Q: The target is a bacterial YchJ-like middle NTF2-like domain-containing protein.

Target sequence: MLTEPCPCQSKKNYQDCCQRYHKDPSKVPTTEHLLRARYTAFVYKLPNFIKQTMIEPALKAYDENFILHSPAQWKSLRILNKDKGGEFDNEGTIQFIVTCLETKESTKPFSVKENSLFKRINGFWVYEKALSIENNPISN

Starting nanobody, numbered sequentially: EVQLVESGGGVVQPGGSLRLSCVASRITYPILFWAWYRQTPGNQRDWLATIFLRGATGYADSVKGRFTVSRDNAKNTVYLQMNSLRPEDTALYYCRDLLFDYWGQGTLVTVSS

The predicted pose of the binder on its target:
Amino acid sequence: MLTEPCPCQSKKNYQDCCQRYHKDPSKVPTTEHLLRARYTAFVYKLPNFIKQTMIEPALKAYDENFILHSPAQWKSLRILNKDKGGEFDNEGTIQFIVTCLETKESTKPFSVKENSLFKRINGFWVYEKALSIENNPISN
Amino acid sequence: EVQLVESGGGVVQPGGSLRLSCVASRITYPILFWAWYRQTPGNQRDWLATIFLRGATGYADSVKGRFTVSRDNAKNTVYLQMNSLRPEDTALYYCRDLLFDYWGQGTLVTVSS
Repeated sequence: MLTEPCPCQSKKNYQDCCQRYHKDPSKVPTTEHLLRARYTAFVYKLPNFIKQTMIEPALKAYDENFILHSPAQWKSLRILNKDKGGEFDNEGTIQFIVTCLETKESTKPFSVKENSLFKRINGFWVYEKALSIENNPISN
Repeated sequence: EVQLVESGGGVVQPGGSLRLSCVASRITYPILFWAWYRQTPGNQRDWLATIFLRGATGYADSVKGRFTVSRDNAKNTVYLQMNSLRPEDTALYYCRDLLFDYWGQGTLVTVSS
């Protein structure tokens, strides 16, 4: 895990990528770093990081047991667009696609496209809500 | 503005069974992730089960082996088969579109002798 490529597909090893943020969420500098760290936390089933990086209304949807018991196999993250969310911003959005298999044995993936809103609260980047979601989007 | 409507709640004796249904309307694509939750007074909603579009499932430990989630994609419906019911299963039961965070109104299950 530590010396393996980070699941977020940054081309860095986990220990040099998302692990630092899993150890200390306050070090997340941008919305892109947060998105990658949250995605990797779903892959590695790290519910505490997921909970700590949410606010309402998203936070009421948090469920540790769902995260730990989901059969989902997260395969890829692709960032499509970003608006604000830099080191000096206090909010930002990211449009992205994740691809998943329902189980390890599945051969037919599905994908979800989301436009997520992030805020900087007390110096910490957090996920607030999805502005839009599309399942199995069709690429043109 | 998906609308979710639960049904099938009621009163049952300990050891009994109930089958809950939840129908989605105003949708243009099948729900990817259906989930069932329950809530007792004064407590947060507890996740019970999830079912994916093609039938993969996950369960909370408290209900595994007693509850079975299933779906009928042609009817835009998710089901929760509840067996071996106990008084502690008394709760308001909700279905949820987990991805879009739509909730039903809830259906009450009371397990008492």

A: All structures and binding effects here are computed, and none is measured.

Q: The first trial is P30Y/F52T/L53R. How does it fare?

A: It is a far poorer predicted binder and has no reliable pose. In the starting nanobody, Pro30 in CDR1 grazes the target's Asn135. In CDR2, Phe52 lies against the target's Pro71, Ala72, Glu102 and Phe110, while Leu53 makes a backbone hydrogen bond to Glu102. Small, polar threonine may cover that largely nonpolar patch poorly, but the three mutations cannot be judged separately.

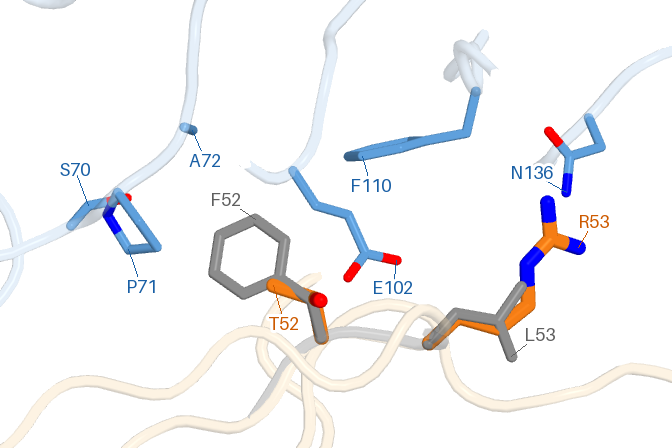
F52T and L53R, overlaid on the earlier pose near the target's Pro71, Glu102 and Phe110, with old side chains gray, new ones orange and target residues blue. In every panel, a dashed line is a polar contact in that particular model; the text counts only contacts that most of the models share.

Q: What does R96H do?

A: Predicted affinity decreases sharply. Arg96, at the base of CDR3, rests against the target's Ala61, and with histidine the binding position becomes uncertain. Histidine is shorter and mostly uncharged, but so modest a contact hardly explains so large a loss.

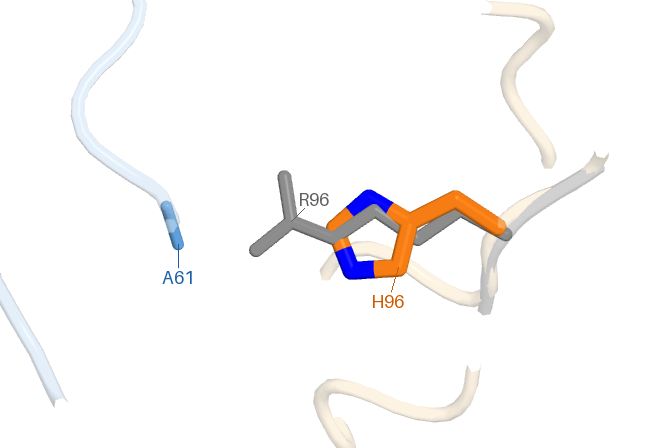
R96H beside the target's Ala61.

Q: And F52K?

A: It ranks far lower, with no dependable model of the complex. Lysine could in principle pair with the target's Glu102, but it would also bring a charge against Pro71, Ala72 and Phe110. This single mutation suggests that the patch prefers a hydrophobic partner.

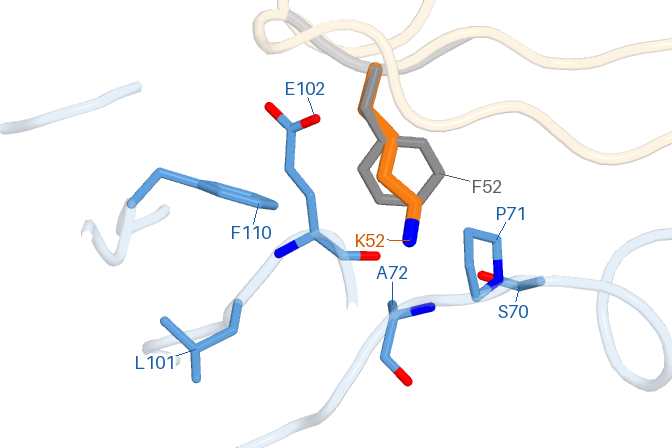
F52K, overlaid on the earlier pose among the target's Pro71, Ala72, Glu102 and Phe110.

Q: What about A56R, further along CDR2?

A: The result is a large predicted loss. The binder's Ala56 nestles against the target's Glu102 and hydrogen-bonds to it through the backbone, as do binder residues 53 to 55. The arginine variant has no trustworthy pose. Despite its complementary charge, arginine is probably too bulky for this close-fitting turn.

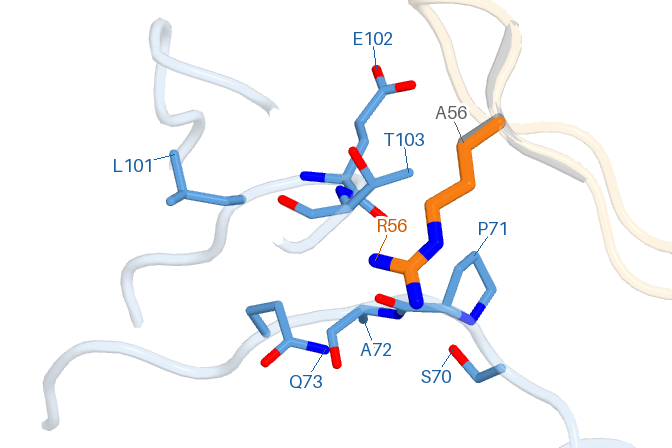
A56R, overlaid on the earlier pose near the target's Pro71, Ala72 and Glu102.

Q: How does L32Y compare with the incumbent, still the starting design?

A: It is a poorer predicted binder. Leu32 in CDR1 sits against the target's Phe110 and Asn135, and tyrosine's contacts cannot be placed with confidence. A rigid ring with a polar tip may fit that space less well than leucine does.

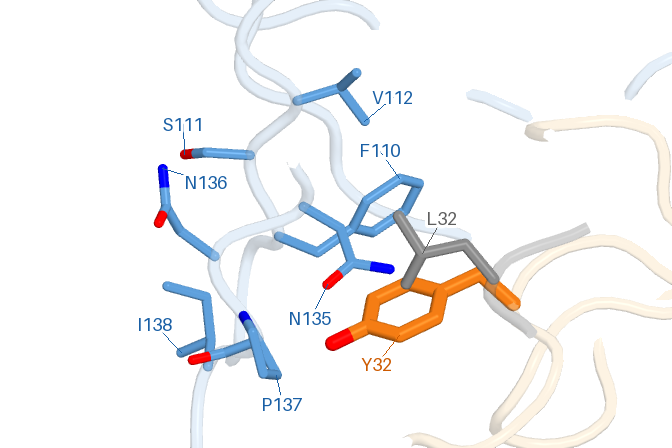
L32Y near the target's Phe110 and Asn135.

Q: What happens with Y29D/L32P/F52S?

A: Predicted affinity falls steeply, and the pose is unresolved. The binder's Tyr29 lies on the target's Asn135 and Asn136, while Leu32 and Phe52 both meet the target's Phe110. All three side chains shrink, and proline also constrains the backbone. Lost packing is a plausible cause, though no single mutation can be blamed.

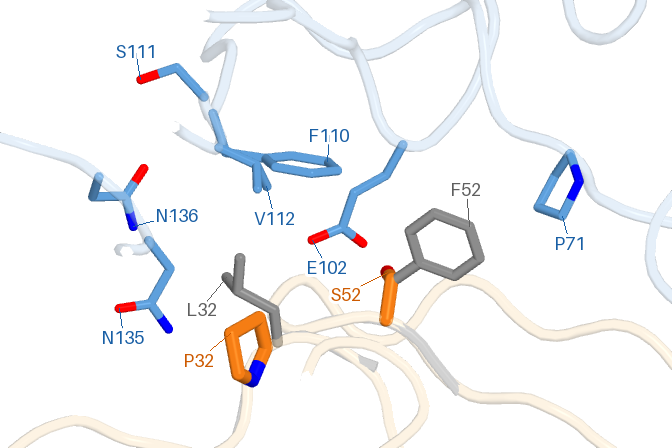
F52S and L32P, overlaid on the earlier pose near the target's Pro71, Phe110 and Asn135.

Q: Where does F100D rank?

A: Far lower than the incumbent. Phe100 in CDR3 leans on the target's Ile133, and the aspartate variant finds no convincing placement. A short, charged side chain is probably a poor cover for that hydrophobic residue.

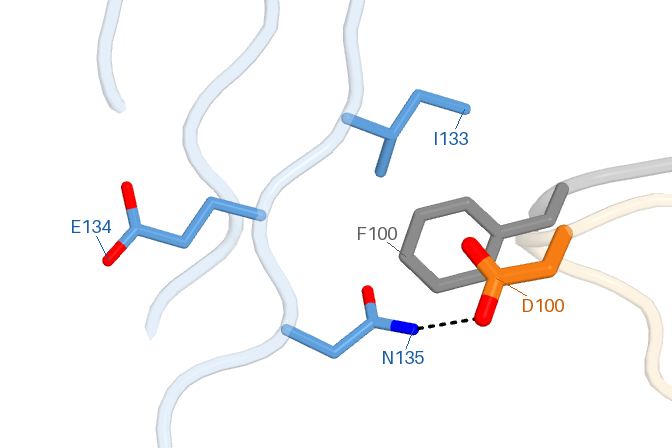
F100D near the target's Ile133, Glu134 and Asn135.

Q: What comes of L98V?

A: It brings a predicted gain and becomes the incumbent. Leu98 in CDR3 presses on the target's Phe66, whereas valine only brushes it. The binder's Leu99 now reaches the target's Asn135, and Arg96 eases away from Ala61. A smaller hydrophobic residue may let the loop settle differently, though the contacts do not clearly account for the gain.

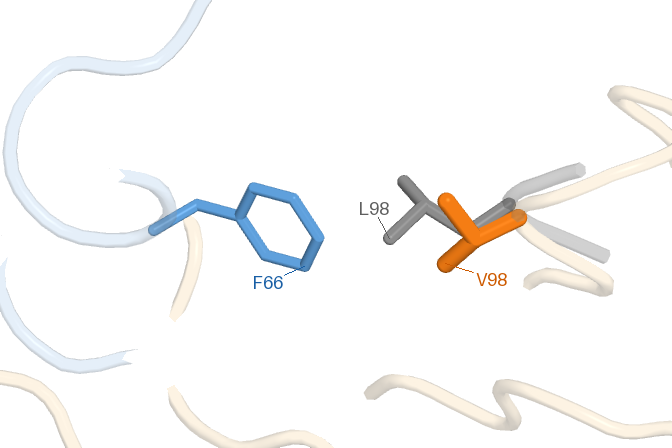
L98V beside the target's Phe66.

Q: And V98E, at the same position?

A: That is a much poorer predicted binder, without a reliable pose. Valine's touch on the target's Phe66 is light, but glutamate would put a negative charge by that ring. The position seems to need nonpolar character more than bulk, so Val98 stays.

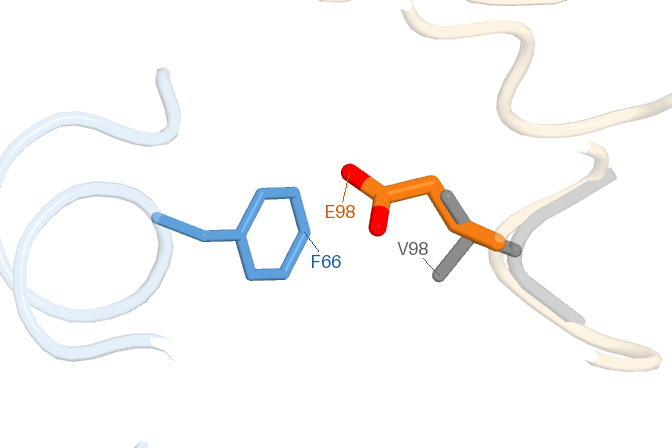
V98E beside the target's Phe66.

Q: What is the effect of L32H?

A: Predicted affinity decreases. Histidine keeps leucine's contact with the target's Phe110 and trades packing on Asn135 for a hydrogen bond to Asn136. The binder's Phe33 and Phe100 pick up the target's Trp74 and Glu134, respectively. However, the binder's Thr50 leaves the target's Phe66, Leu99 leaves Ile133 and Asn135, and Asp46 approaches the target's like-charged Asp63. The new hydrogen bond apparently does not repay these shifts, and as with tyrosine, a polar ring does less well than leucine.

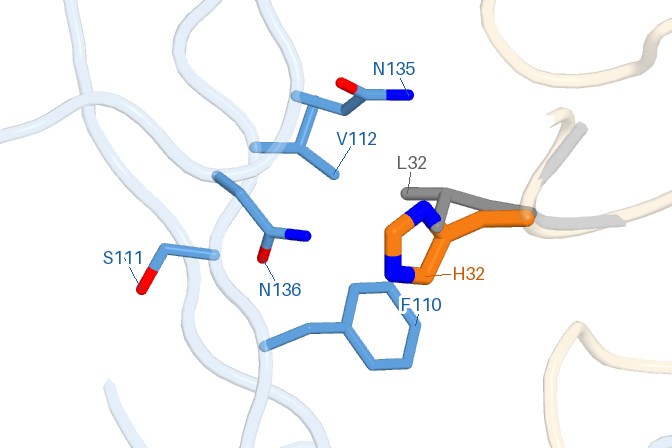
L32H near the target's Phe110, Asn135 and Asn136.

Q: How does L99G do?

A: It gives a large predicted loss and an uncertain complex. In the incumbent, Leu99 in CDR3 covers the target's Val112, Ile133 and Asn135. Glycine has no side chain to offer that mostly hydrophobic strand surface, and it may also loosen the loop.

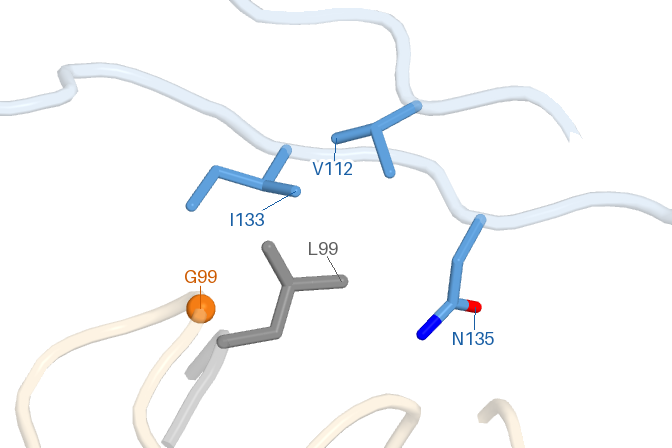
L99G near the target's Val112, Ile133 and Asn135.

Q: What about T57F?

A: It ranks far lower, and no pose can be trusted. Thr57 in CDR2 only skims the target's Pro71, so the contacts leave this unexplained. A large ring might disturb the neighboring turn that holds the target's Glu102.

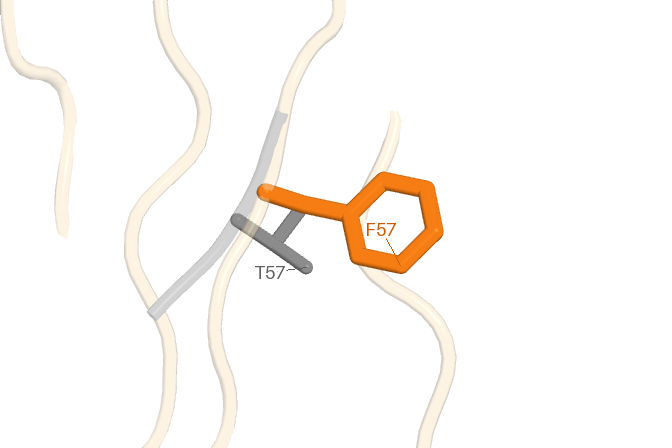
T57F, with no target residue close enough to be drawn.

Q: What does F52L give?

A: A far better predicted binder, which takes over as the incumbent and retains L98V. Leucine keeps phenylalanine's contacts with the target's Pro71, Ala72 and Glu102 but gives up Phe110. The binder's Phe33 gains the target's Ala72 and Trp74, Thr50 moves from Phe66 to Pro71, and Leu99 loses Ile133 and Asn135. Unlike lysine, leucine keeps the site hydrophobic, and being smaller than phenylalanine it may let the neighboring Phe33 seat more closely.

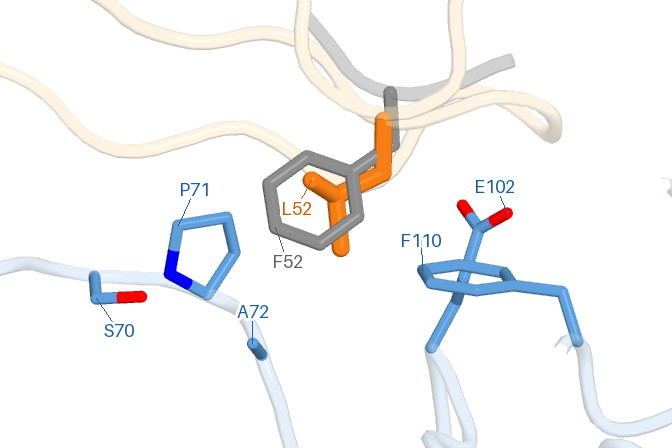
F52L among the target's Pro71, Ala72, Glu102 and Phe110.

Q: How does G55D/Y59W/R96W turn out?

A: Predicted affinity drops heavily, leaving the pose in doubt. The binder's Gly55 makes a backbone hydrogen bond to the target's Glu102, while Tyr59 and Arg96 lightly touch the target's His69 and Ala61, respectively. Aspartate could repel Glu102 or strain the turn, and either tryptophan could crowd its surroundings. The trial does not separate these possibilities.

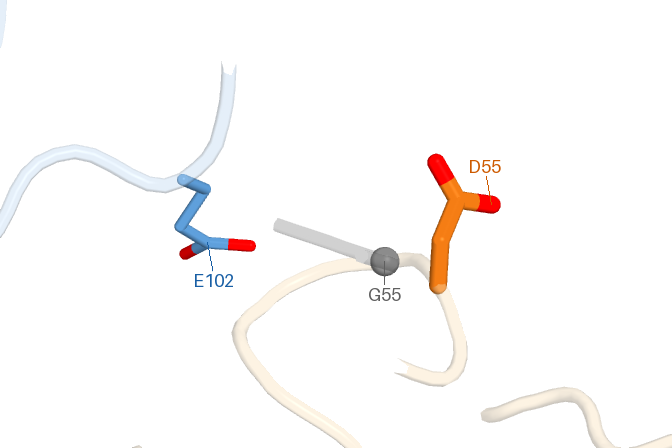
G55D, overlaid on the earlier pose beside the target's Glu102.

Q: And L32F/L52S/T57V?

A: This variant ranks far lower and has no credible placement. Serine removes most of the side chain with which the binder's Leu52 meets the target's Pro71, Ala72 and Glu102. Phenylalanine adds bulk where Leu32 meets Phe110 and Asn135, and valine removes the hydroxyl of Thr57 near Pro71. The loss fits a need for hydrophobic packing at position 52, but the other mutations may contribute.

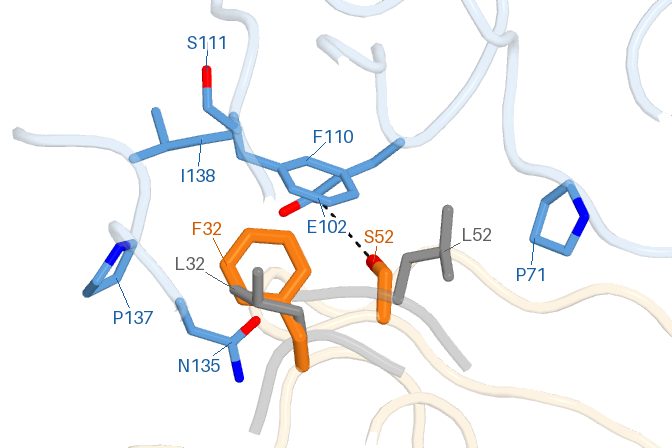
L32F and L52S near the target's Pro71, Glu102, Phe110 and Asn135.

Q: What follows from P30E/R54Y/F100H?

A: Predicted affinity increases, and all three mutations are carried forward. The binder's Glu30 keeps the backbone hydrogen bond that Pro30 makes to the target's Asn135 in the incumbent, but loses proline's contact with Pro137. Tyr54 keeps arginine's backbone bond to the target's Glu102 and its packing on Glu102 and Lys108, while giving up a hydrogen bond to the Lys108 backbone. His100 still rests on the target's Ile133 and adds a hydrogen bond to Asn135.

Elsewhere, the binder's Phe33 and Thr50 reach the target's Phe66, Thr50 leaves Pro71, and Leu53 meets Phe110. Removing a positive charge beside Lys108 may help, as may keeping a ring on Ile133, which aspartate could not supply. No one mutation can take the credit.

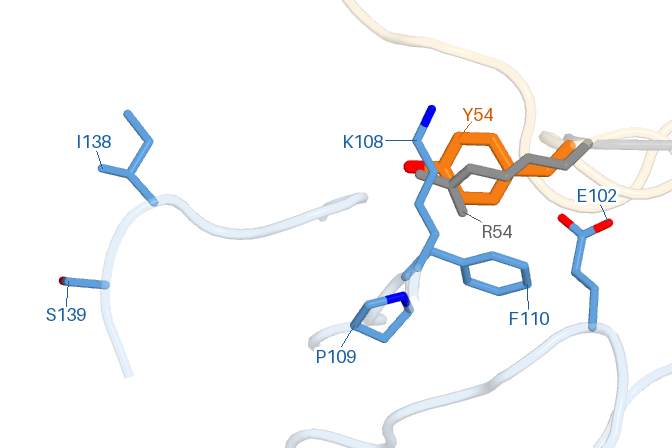
R54Y near the target's Glu102, Lys108 and Phe110.

Q: Which design is best overall?

A: The one carrying P30E/F52L/R54Y/L98V/F100H. It is a far better predicted binder than the start, and its interface is modelled with confidence.

Its sequence: EVQLVESGGGVVQPGGSLRLSCVASRITYEILFWAWYRQTPGNQRDWLATILLYGATGYADSVKGRFTVSRDNAKNTVYLQMNSLRPEDTALYYCRDVLHDYWGQGTLVTVSS

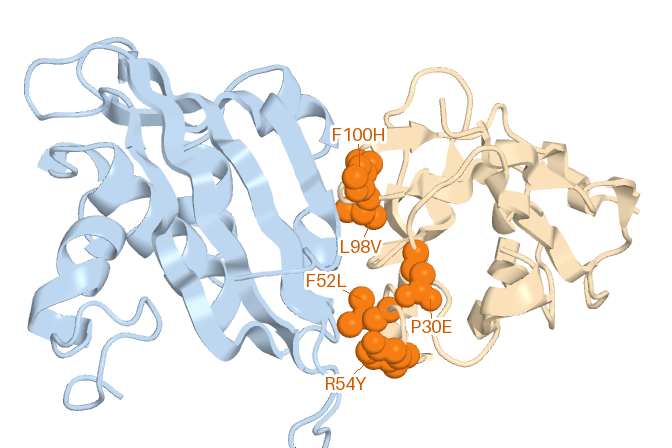
The whole final complex, with the target pale blue, the binder pale orange and side chains that differ from the start shown as orange spheres.

Q: What does this target want from a binder?

A: The predictions favor moderately sized hydrophobic side chains at the binder's core contacts. That means leucine at 52 against the target's Pro71, Ala72, Glu102 and Phe110, leucine at 32 on Phe110 and Asn135, valine at 98 on Phe66, and leucine at 99 on Val112 and Ile133. They also favor a ring at 100 over Ile133, and a CDR2 turn whose backbone, from 53 to 56, holds Glu102, with a small residue at 56.

Other contacts in the best model are never varied, so their preferences are unknown. The binder's Phe33 spans the target's Phe66, Ala72, Trp74 and Phe110. Framework Trp47 lies along Asp63, Asn65, Phe66 and His69, and the binder's Asp101 forms a salt bridge with Lys60.

The predictions disfavor lysine at 52, acidic residues at 98 or 100, polar rings at 32, glycine at 99 and bulky residues at 56 or 57. They also favor keeping Arg96, although its contacts do not show why.